Editing a nanobody against a DUF7344 domain-containing protein

A lone tryptophan sits in a helix of the target, a DUF7344 domain-containing protein. It belongs to a mostly helical site that mixes leucines, isoleucines and tyrosines with positively charged arginines.

Target sequence: MYEGIQGSQQDGHRIDELYEVLAHRRRRFVLYELYERDSHVSVSELVDALFAWEHRAGDEQTTRESIRASLVRSHLPRMERAGIVNYDAEANTVSLAPGESQTKQIRDLAISHARR

Starting nanobody (VHH) sequence: QVQLVETGGGLVQPGGSLRLSCAASGFDFDEAAFGWARQVPGKGLEWVSYILFFGYTVYQDSVKGRFTISRDNAKSTVYLQMNSLKPEDTAVYYCATLGGPFFDEDGRPSWGQGTQVTVSS

Backbone model:
Amino acid sequence: MYEGIQGSQQDGHRIDELYEVLAHRRRRFVLYELYERDSHVSVSELVDALFAWEHRAGDEQTTRESIRASLVRSHLPRMERAGIVNYDAEANTVSLAPGESQTKQIRDLAISHARR
Amino acid sequence: QVQLVETGGGLVQPGGSLRLSCAASGFDFDEAAFGWARQVPGKGLEWVSYILFFGYTVYQDSVKGRFTISRDNAKSTVYLQMNSLKPEDTAVYYCATLGGPFFDEDGRPSWGQGTQVTVSS
């Protein structure tokens, strides 16, 4: 099923890249953090949040250095290419790109349930 | 046991509207992302729209302004409102889950069985 999924060349690339973004747990966590803070977030803040989350989840072997490397070299560029974040490499900040939906009420409800 | 059940397909004239529903069960709906894909006759599957757990939506260019994806977390249901339908929208439409931020799995989609939409004079 997945291998056969393509849109128009432009649409297919963005949609396929978004699916790939959602496939990795660190990228999902980054989206959650950006949504929670509803503002620009520094790369260092994301590193600290991922570190705490992964250590709480039992992944005690990871280091802040390895997390930072994965964010800067892989995850953030992929998320930016998919159009879901804005990554300012000079400022080392990240934010959610604007969505196409006006469903703020559903968003706020989902945030409340996820924090519990 | 993830289950996705699509309803709402049918035959409609050009310019008409349909609302597809996808009832989901067997997982934490509130933290999951969802998408609609379609199998157009003679072509492969293509993604139509996504909705993330916080309501962020993405649409294929050909459906922007005509289709609206939404979710009702209280009913564990995803919708696709399709307006101004055209013959090229004729397809089998599938609902799919995508991983949420706290899933341990690979994030591979789970798929429904599909519902036929036919737009014809």

Every structure and outcome here is a computer prediction, and none comes from an experiment. Residues are numbered sequentially along each chain, not by an antibody scheme. Each candidate is compared with the parent sequence, the best design so far.

If we introduce F54Y, Y59R and L98I, does predicted binding go down?

Result: Yes, it drops, and the parent sequence stays. Binder F54 in CDR2 rests against target Y35 and L96, and binder L98 in CDR3 against target Y19 and L22. A new hydroxyl or altered branching might fit these greasy patches poorly, but the candidate cannot be placed reliably, so the cause is unclear.

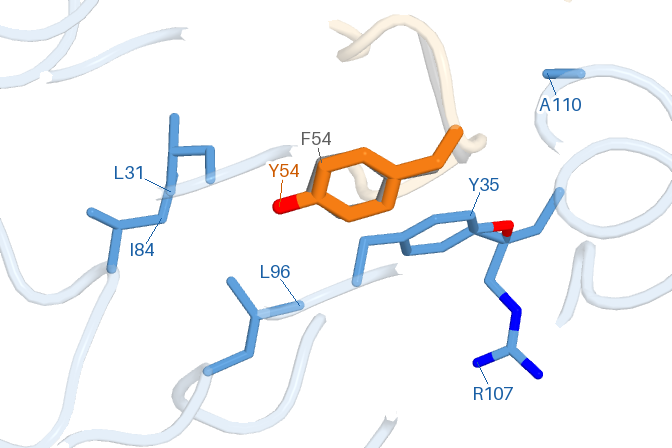
F54Y overlaid on the earlier pose near target Y35 and L96, with the old side chain gray, the new one orange and target residues blue. Here and below, any dashes link polar atoms that lie close in one sampled model; a bond that most other predictions lack is treated as absent in the text.

Would D30E, L52I, F54M and V58A compromise the binder's hold?

Result: Yes, the modelled hold weakens, and the edits are dropped. Three of them reshape or shrink hydrophobic side chains that meet target L18, L22, Y35 and L96. Poorer packing is plausible, though no dependable pose emerges to show it.

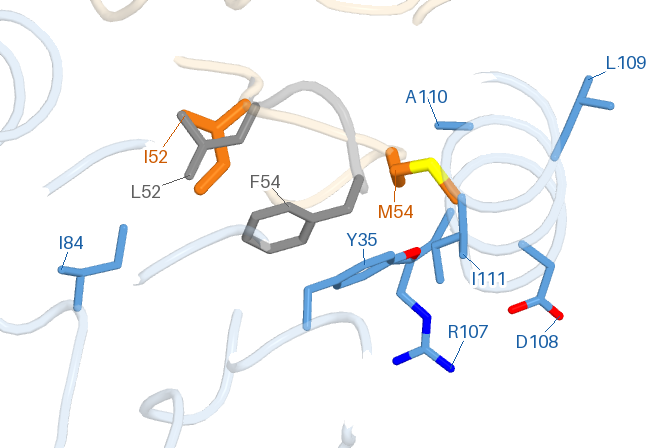
F54M and L52I overlaid on the earlier pose, with target Y35 and I84.

After A33F and F102Y, is binding predicted to be more or less avid?

Result: More avid, and this becomes the parent sequence. In CDR1, the alanine only grazes target L22, whereas phenylalanine reaches target L22, R28 and L31. Binder Y102 keeps target W53 but loses target Y32. Filling space at position 33 looks the likelier benefit, although neither edit is tested alone.

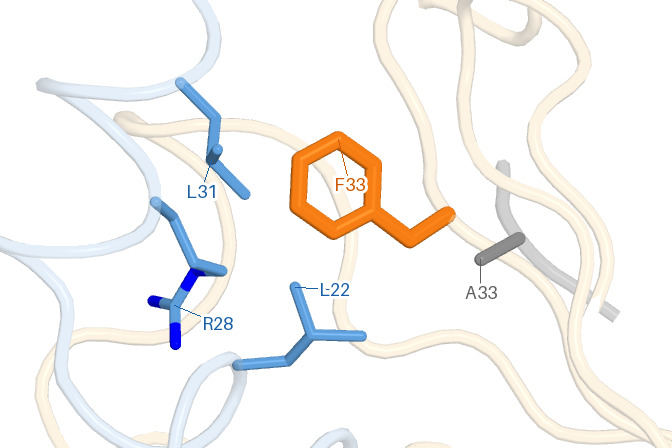
A33F beside target L22, R28 and L31.

Do Y59M and R108S make this a weaker binder?

Result: Not weaker, just about equivalent in the prediction, so the parent sequence stays. Binder position 59 only skims the target either way. Serine gives up the arginine's contact with target Y2, and contacts with target R28, Y32 and L96 lapse elsewhere, at little apparent cost.

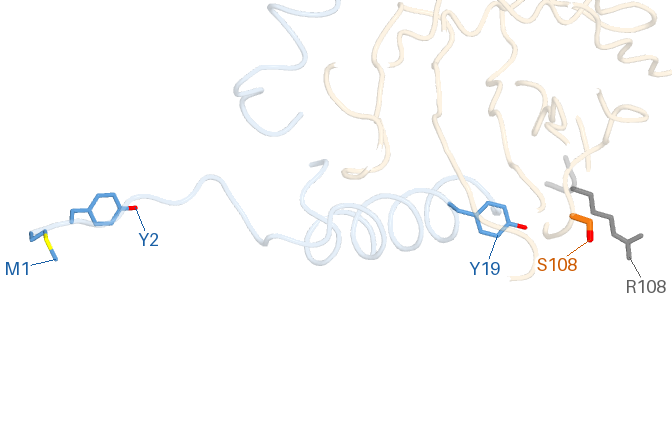
R108S with target M1, Y2 and Y19.

Does L98Y leave binding unchanged?

Result: No, predicted binding goes up, and the edit is carried forward. Tyrosine keeps the leucine's contacts with target Y19 and L22 and extends to target A23 and R28. Binder Y50 also gains target L22. The longer, flat side chain probably covers this helical surface more fully.

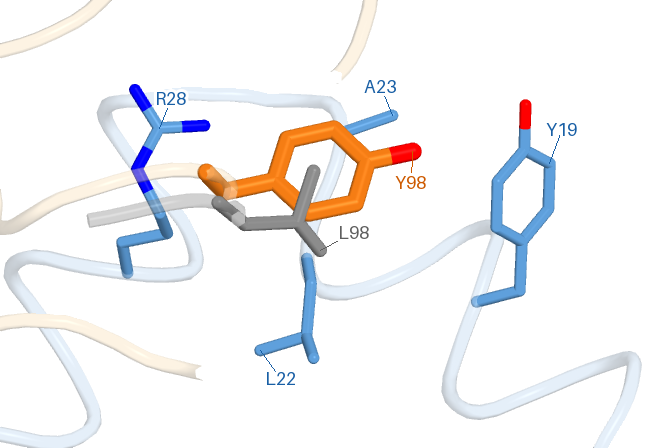
L98Y against target Y19, L22, A23 and R28.

If we introduce F33N and Y98L, should we expect the binder to improve?

Result: No, expect no meaningful change; the parent sequence stays. Both smaller side chains retain only target L22, while binder Y56 gains a hydrogen bond to target R14. That bond may compensate, but the contacts do not really explain why losing both rings costs so little.

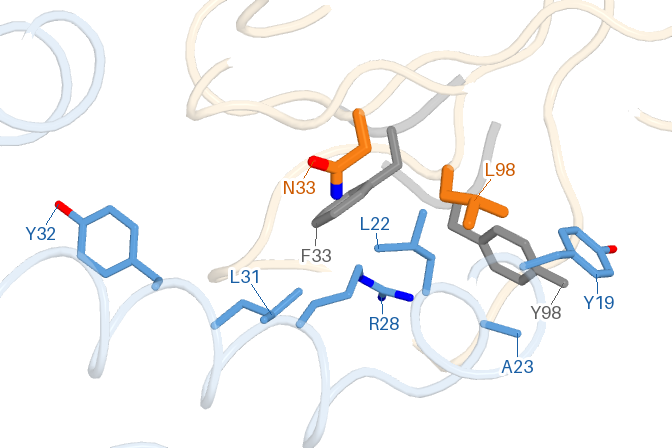
Y98L and F33N with target L22, A23, R28 and L31.

If we make A32I, Y56Q, Y98L and P101F, does predicted binding go down?

Result: Yes, sharply, and the candidate is set aside. In the parent sequence, binder Y56 lies against target P98, and binder P101 against target F29, Y32 and W53. The candidate has no trustworthy pose. Because Y98L is tolerated alongside F33N, suspicion leans toward the other edits.

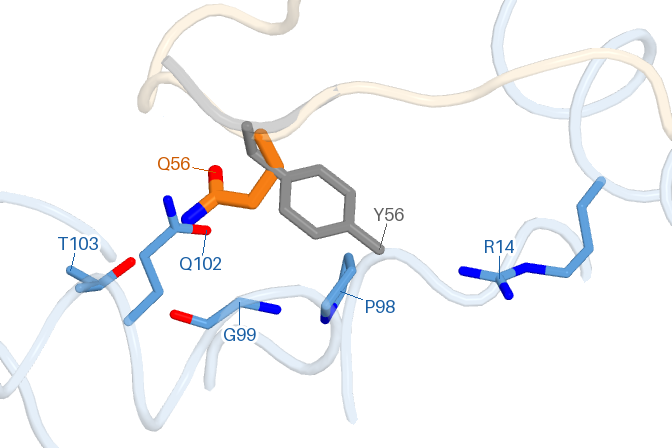
Y56Q overlaid on the earlier pose near target R14 and P98.

Would Y50F, P101Y and R108N loosen the binder's hold?

Result: Unlikely; the hold is predicted to tighten, and all three enter the parent sequence. Binder F50 meets the same target residues as the tyrosine, I15, L18, Y19 and L22, and shedding a hydroxyl may suit that oily patch. Binder Y101 loses the proline's contacts, and position 108 has no lasting contact before or after. The binder also shifts, its Y56 gaining a hydrogen bond to target R14, so credit cannot be assigned.

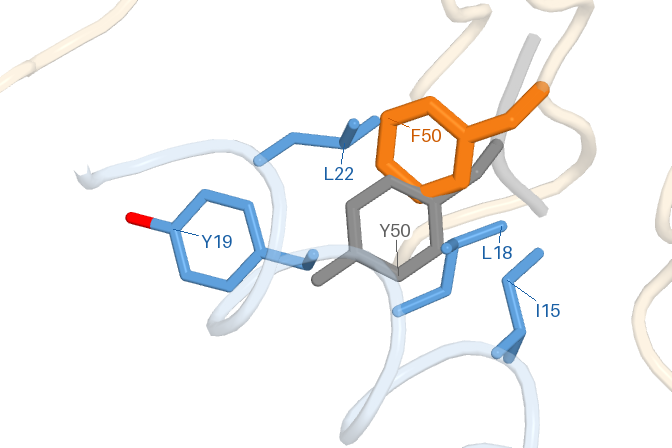
Y50F against target I15, L18, Y19 and L22.

After D30R, A32G, F103Y and D106N, does the nanobody bind more or less avidly?

Result: More avidly, by prediction, giving a new parent sequence. The pose moves, binder R30 hydrogen-bonds to target S112, and binder Y103 makes a backbone hydrogen bond to target R28. A backbone bond needs no tyrosine hydroxyl, so it may reflect a repositioned loop. Binder G32 and N106 make no persistent contact, and any help from them is presumably indirect.

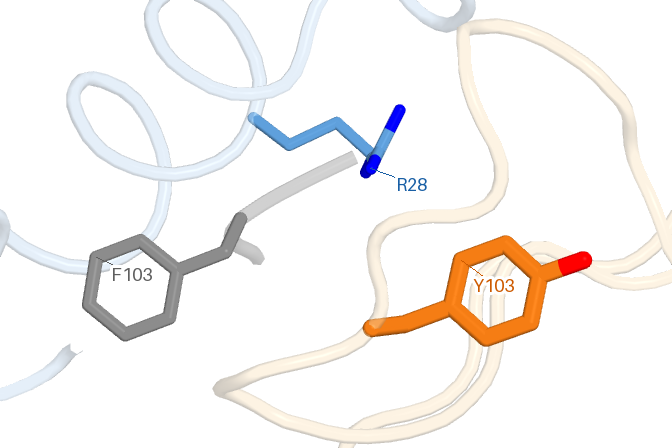
F103Y near target R28, with the old binder overlaid on the new pose.

Do T57N, Y98I, Y102E and D104W make a weaker binder?

Result: Yes, a far weaker one in the prediction, and none is kept. Binder I98 touches target Y19 and L22 but misses target A23 and R28. Binder E102 abandons target W53 and A57, a nonpolar surface that probably suits a ring better than a charge. Binder W104 loses the aspartate's salt bridge to target R25. Any of these losses could contribute.

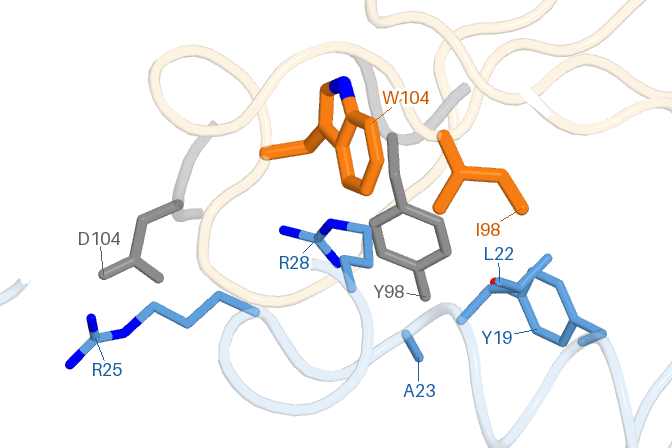
Y98I and D104W with target L22, A23, R25 and R28.

Does G55L leave binding unchanged?

Result: No, computed binding falls steeply, so glycine stays. Leucine adds packing against target I106 and a backbone hydrogen bond to target T103. However, the binder moves, and its E31 and F33 lose their contacts with target Y32. The bulkier residue seems to win local contacts by displacing CDR1.

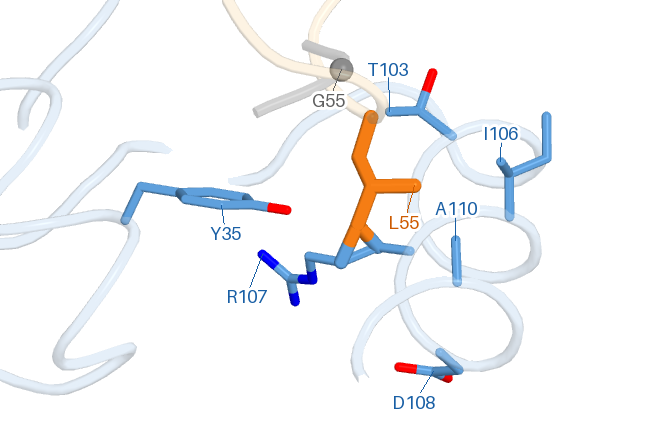
G55L near target T103 and I106, with the old binder overlaid on the new pose.

With E31Y, V58T and G100Y, should we expect improvement?

Result: No, expect a large decline; the parent sequence stands. Binder Y31 adds contacts with target H113, but the more polar T58 loses target R14, and binder Y100 finds no stable partner. Hydrogen bonds from binder Y56 to target R14 and from binder Y103 to target R28 also vanish, perhaps outweighing the local gain.

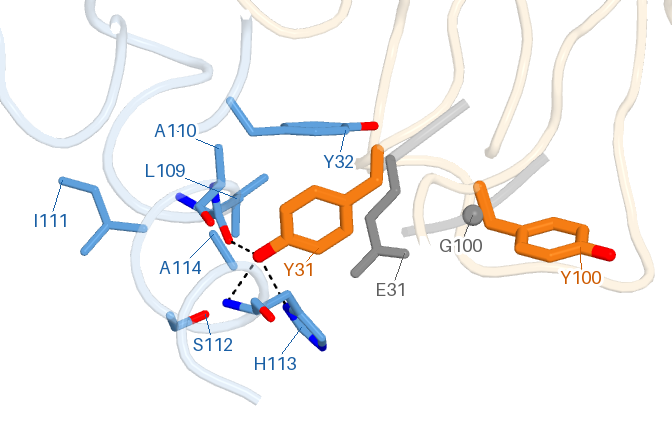
E31Y and G100Y with target Y32 and H113.

If we introduce F54I, G55L, G99P and Y101K, does predicted binding go down?

Result: Yes, it drops, and the edits are discarded. In the parent sequence, binder F54 nestles among target Y35, L96, P98, Q102 and I106; isoleucine merely brushes the first. Binder Y101 by now spans target F29, Y32, W53, H113 and R116. Lysine keeps the first two and forms salt bridges with target E33 and E36. These apparently do not offset the lost packing and G55L, which is harmful alone.

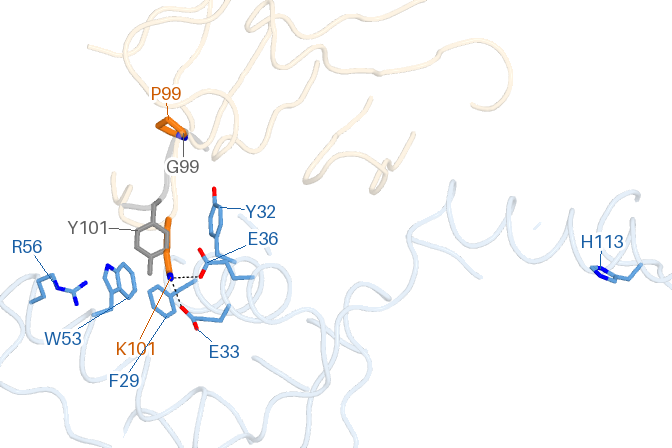
Y101K and G99P with target F29, Y32, E33 and E36.

Would F50L, Y98N, G99A and D104L compromise the hold?

Result: Yes, the predicted hold weakens, and the parent sequence stays. Binder L50 keeps the same neighbours with a smaller surface. Binder N98 hydrogen-bonds to the backbone of target L22 but loses target A23 and R28, while binder L104 trades the salt bridge for target W53 and A57. Thinner coverage around target L22 is one possible cause.

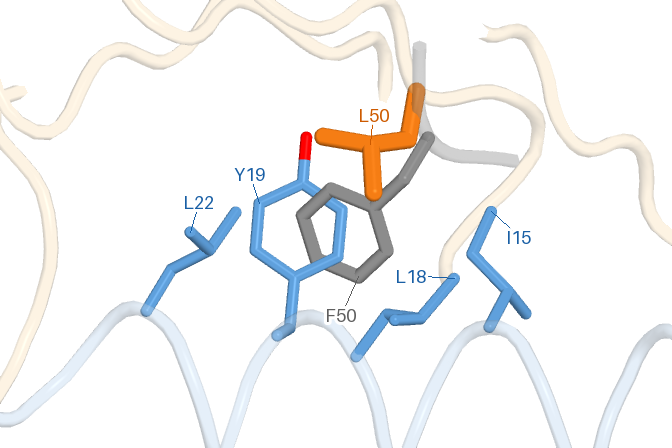
F50L against target I15, L18, Y19 and L22.

After L52I and F54L, is modelled binding more or less avid?

Result: Much less avid, so neither is kept. Binder position 52 switches from target I84 to L18, and binder L54 scarcely reaches target Y35. As the pose changes, binder Y101 leaves target F29 and Y32. The ring at position 54 may anchor the whole arrangement, although L52I could share the blame.

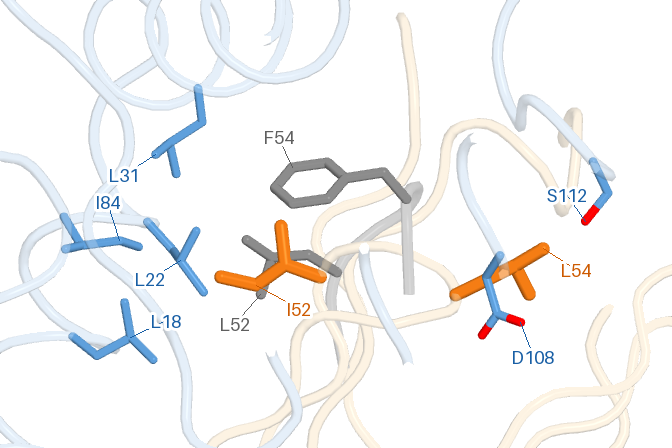
F54L and L52I with target L18, L22 and I84, the old binder overlaid on the new pose.

Does D104F make this a weaker binder?

Result: Not weaker, just about equivalent as computed, and aspartate stays. Phenylalanine loses the salt bridge but still lies against target R25, makes a backbone hydrogen bond to it, and reaches target W53 and A57. The charge pair therefore seems replaceable when other contacts take over.

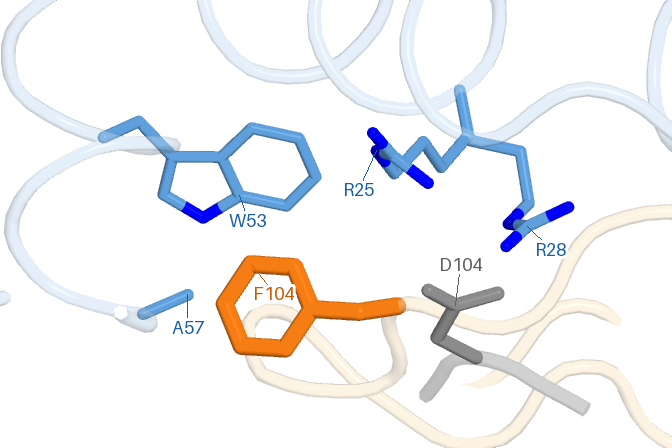
D104F with target R25, R28, W53 and A57.

Do F53L and G55S leave binding unchanged?

Result: No, predicted binding goes far down, and both are rejected. Binder L53 keeps target Y32 and Y35 but loses target L31, while serine only skims the surface. The pose shifts, separating binder F54 from target L96 and breaking the salt bridge to target R25. Either the missing ring or the loss of glycine could be responsible.

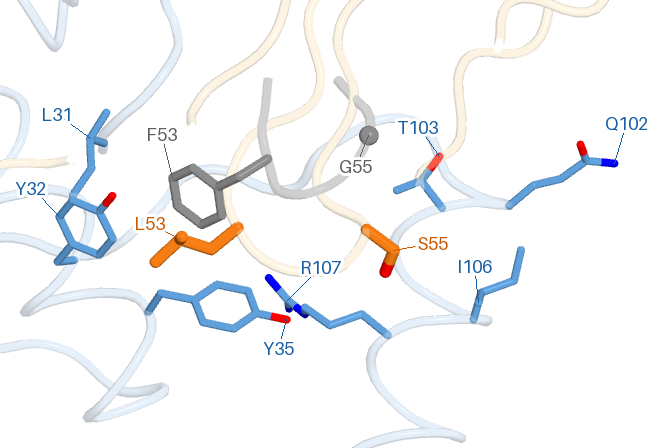
F53L and G55S with target L31, Y32, Y35 and I106.

If we introduce F54L, Y101K and Y102F, should we expect improvement?

Result: No, expect a steep decline, leaving the parent sequence in place. In a shifted pose, binder L54 retains only target Y35, binder K101 only target W53, and binder F102 only target A57. Packing shrinks in CDR2 and CDR3 together, which probably explains the loss.

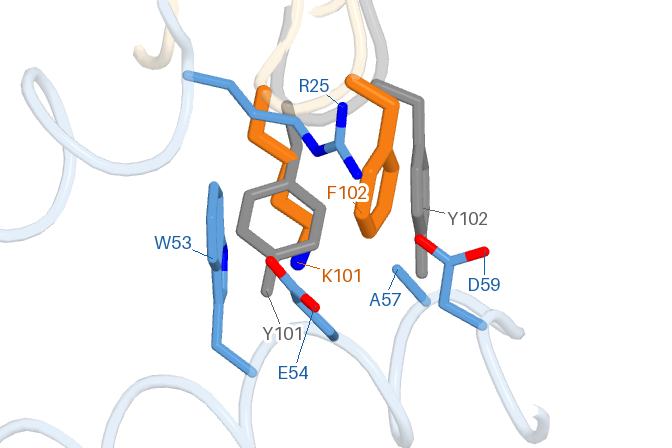
Y101K and Y102F near target W53 and A57, with the old binder overlaid on the new pose.

The best design overall carries D30R, A32G, A33F, Y50F, L98Y, P101Y, F102Y, F103Y, D106N and R108N. It is predicted to bind far better than the start, and its interface is modelled with confidence.

Final sequence: QVQLVETGGGLVQPGGSLRLSCAASGFDFREGFFGWARQVPGKGLEWVSFILFFGYTVYQDSVKGRFTISRDNAKSTVYLQMNSLKPEDTAVYYCATYGGYYYDENGNPSWGQGTQVTVSS

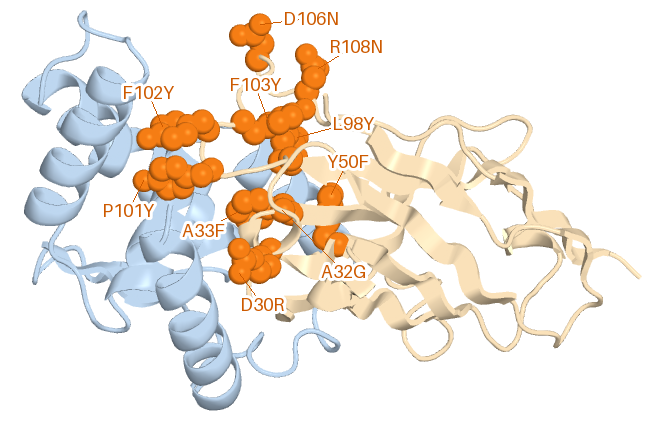
The final complex, with the target pale blue, the binder pale orange and side chains that differ from the start as orange spheres.

For this target, the predictions favor broad aromatic coverage of the helices. Binder F33, F50 and Y98 surround target L22. Binder F53 and F54 meet target Y35 and its hydrophobic neighbours, and binder Y101 and Y102 cover target W53. Of these, only Y98 is shown to help as a single edit, and even it can be exchanged together with F33 at little cost. Polar contacts complete the interface: binder R30, E31 and Y56 hydrogen-bond to target S112, H113 and R14 respectively. Binder position 104, facing target R25, accepts either aspartate or phenylalanine.

The predictions also favor keeping glycine at binder position 55 and avoiding bulk there. Every candidate that replaces binder F53 or F54, or puts a charge at 101 or 102, fares worse, though always with other edits present. Above all, they disfavor gaining a local contact at the price of the packing around target Y32 and Y35.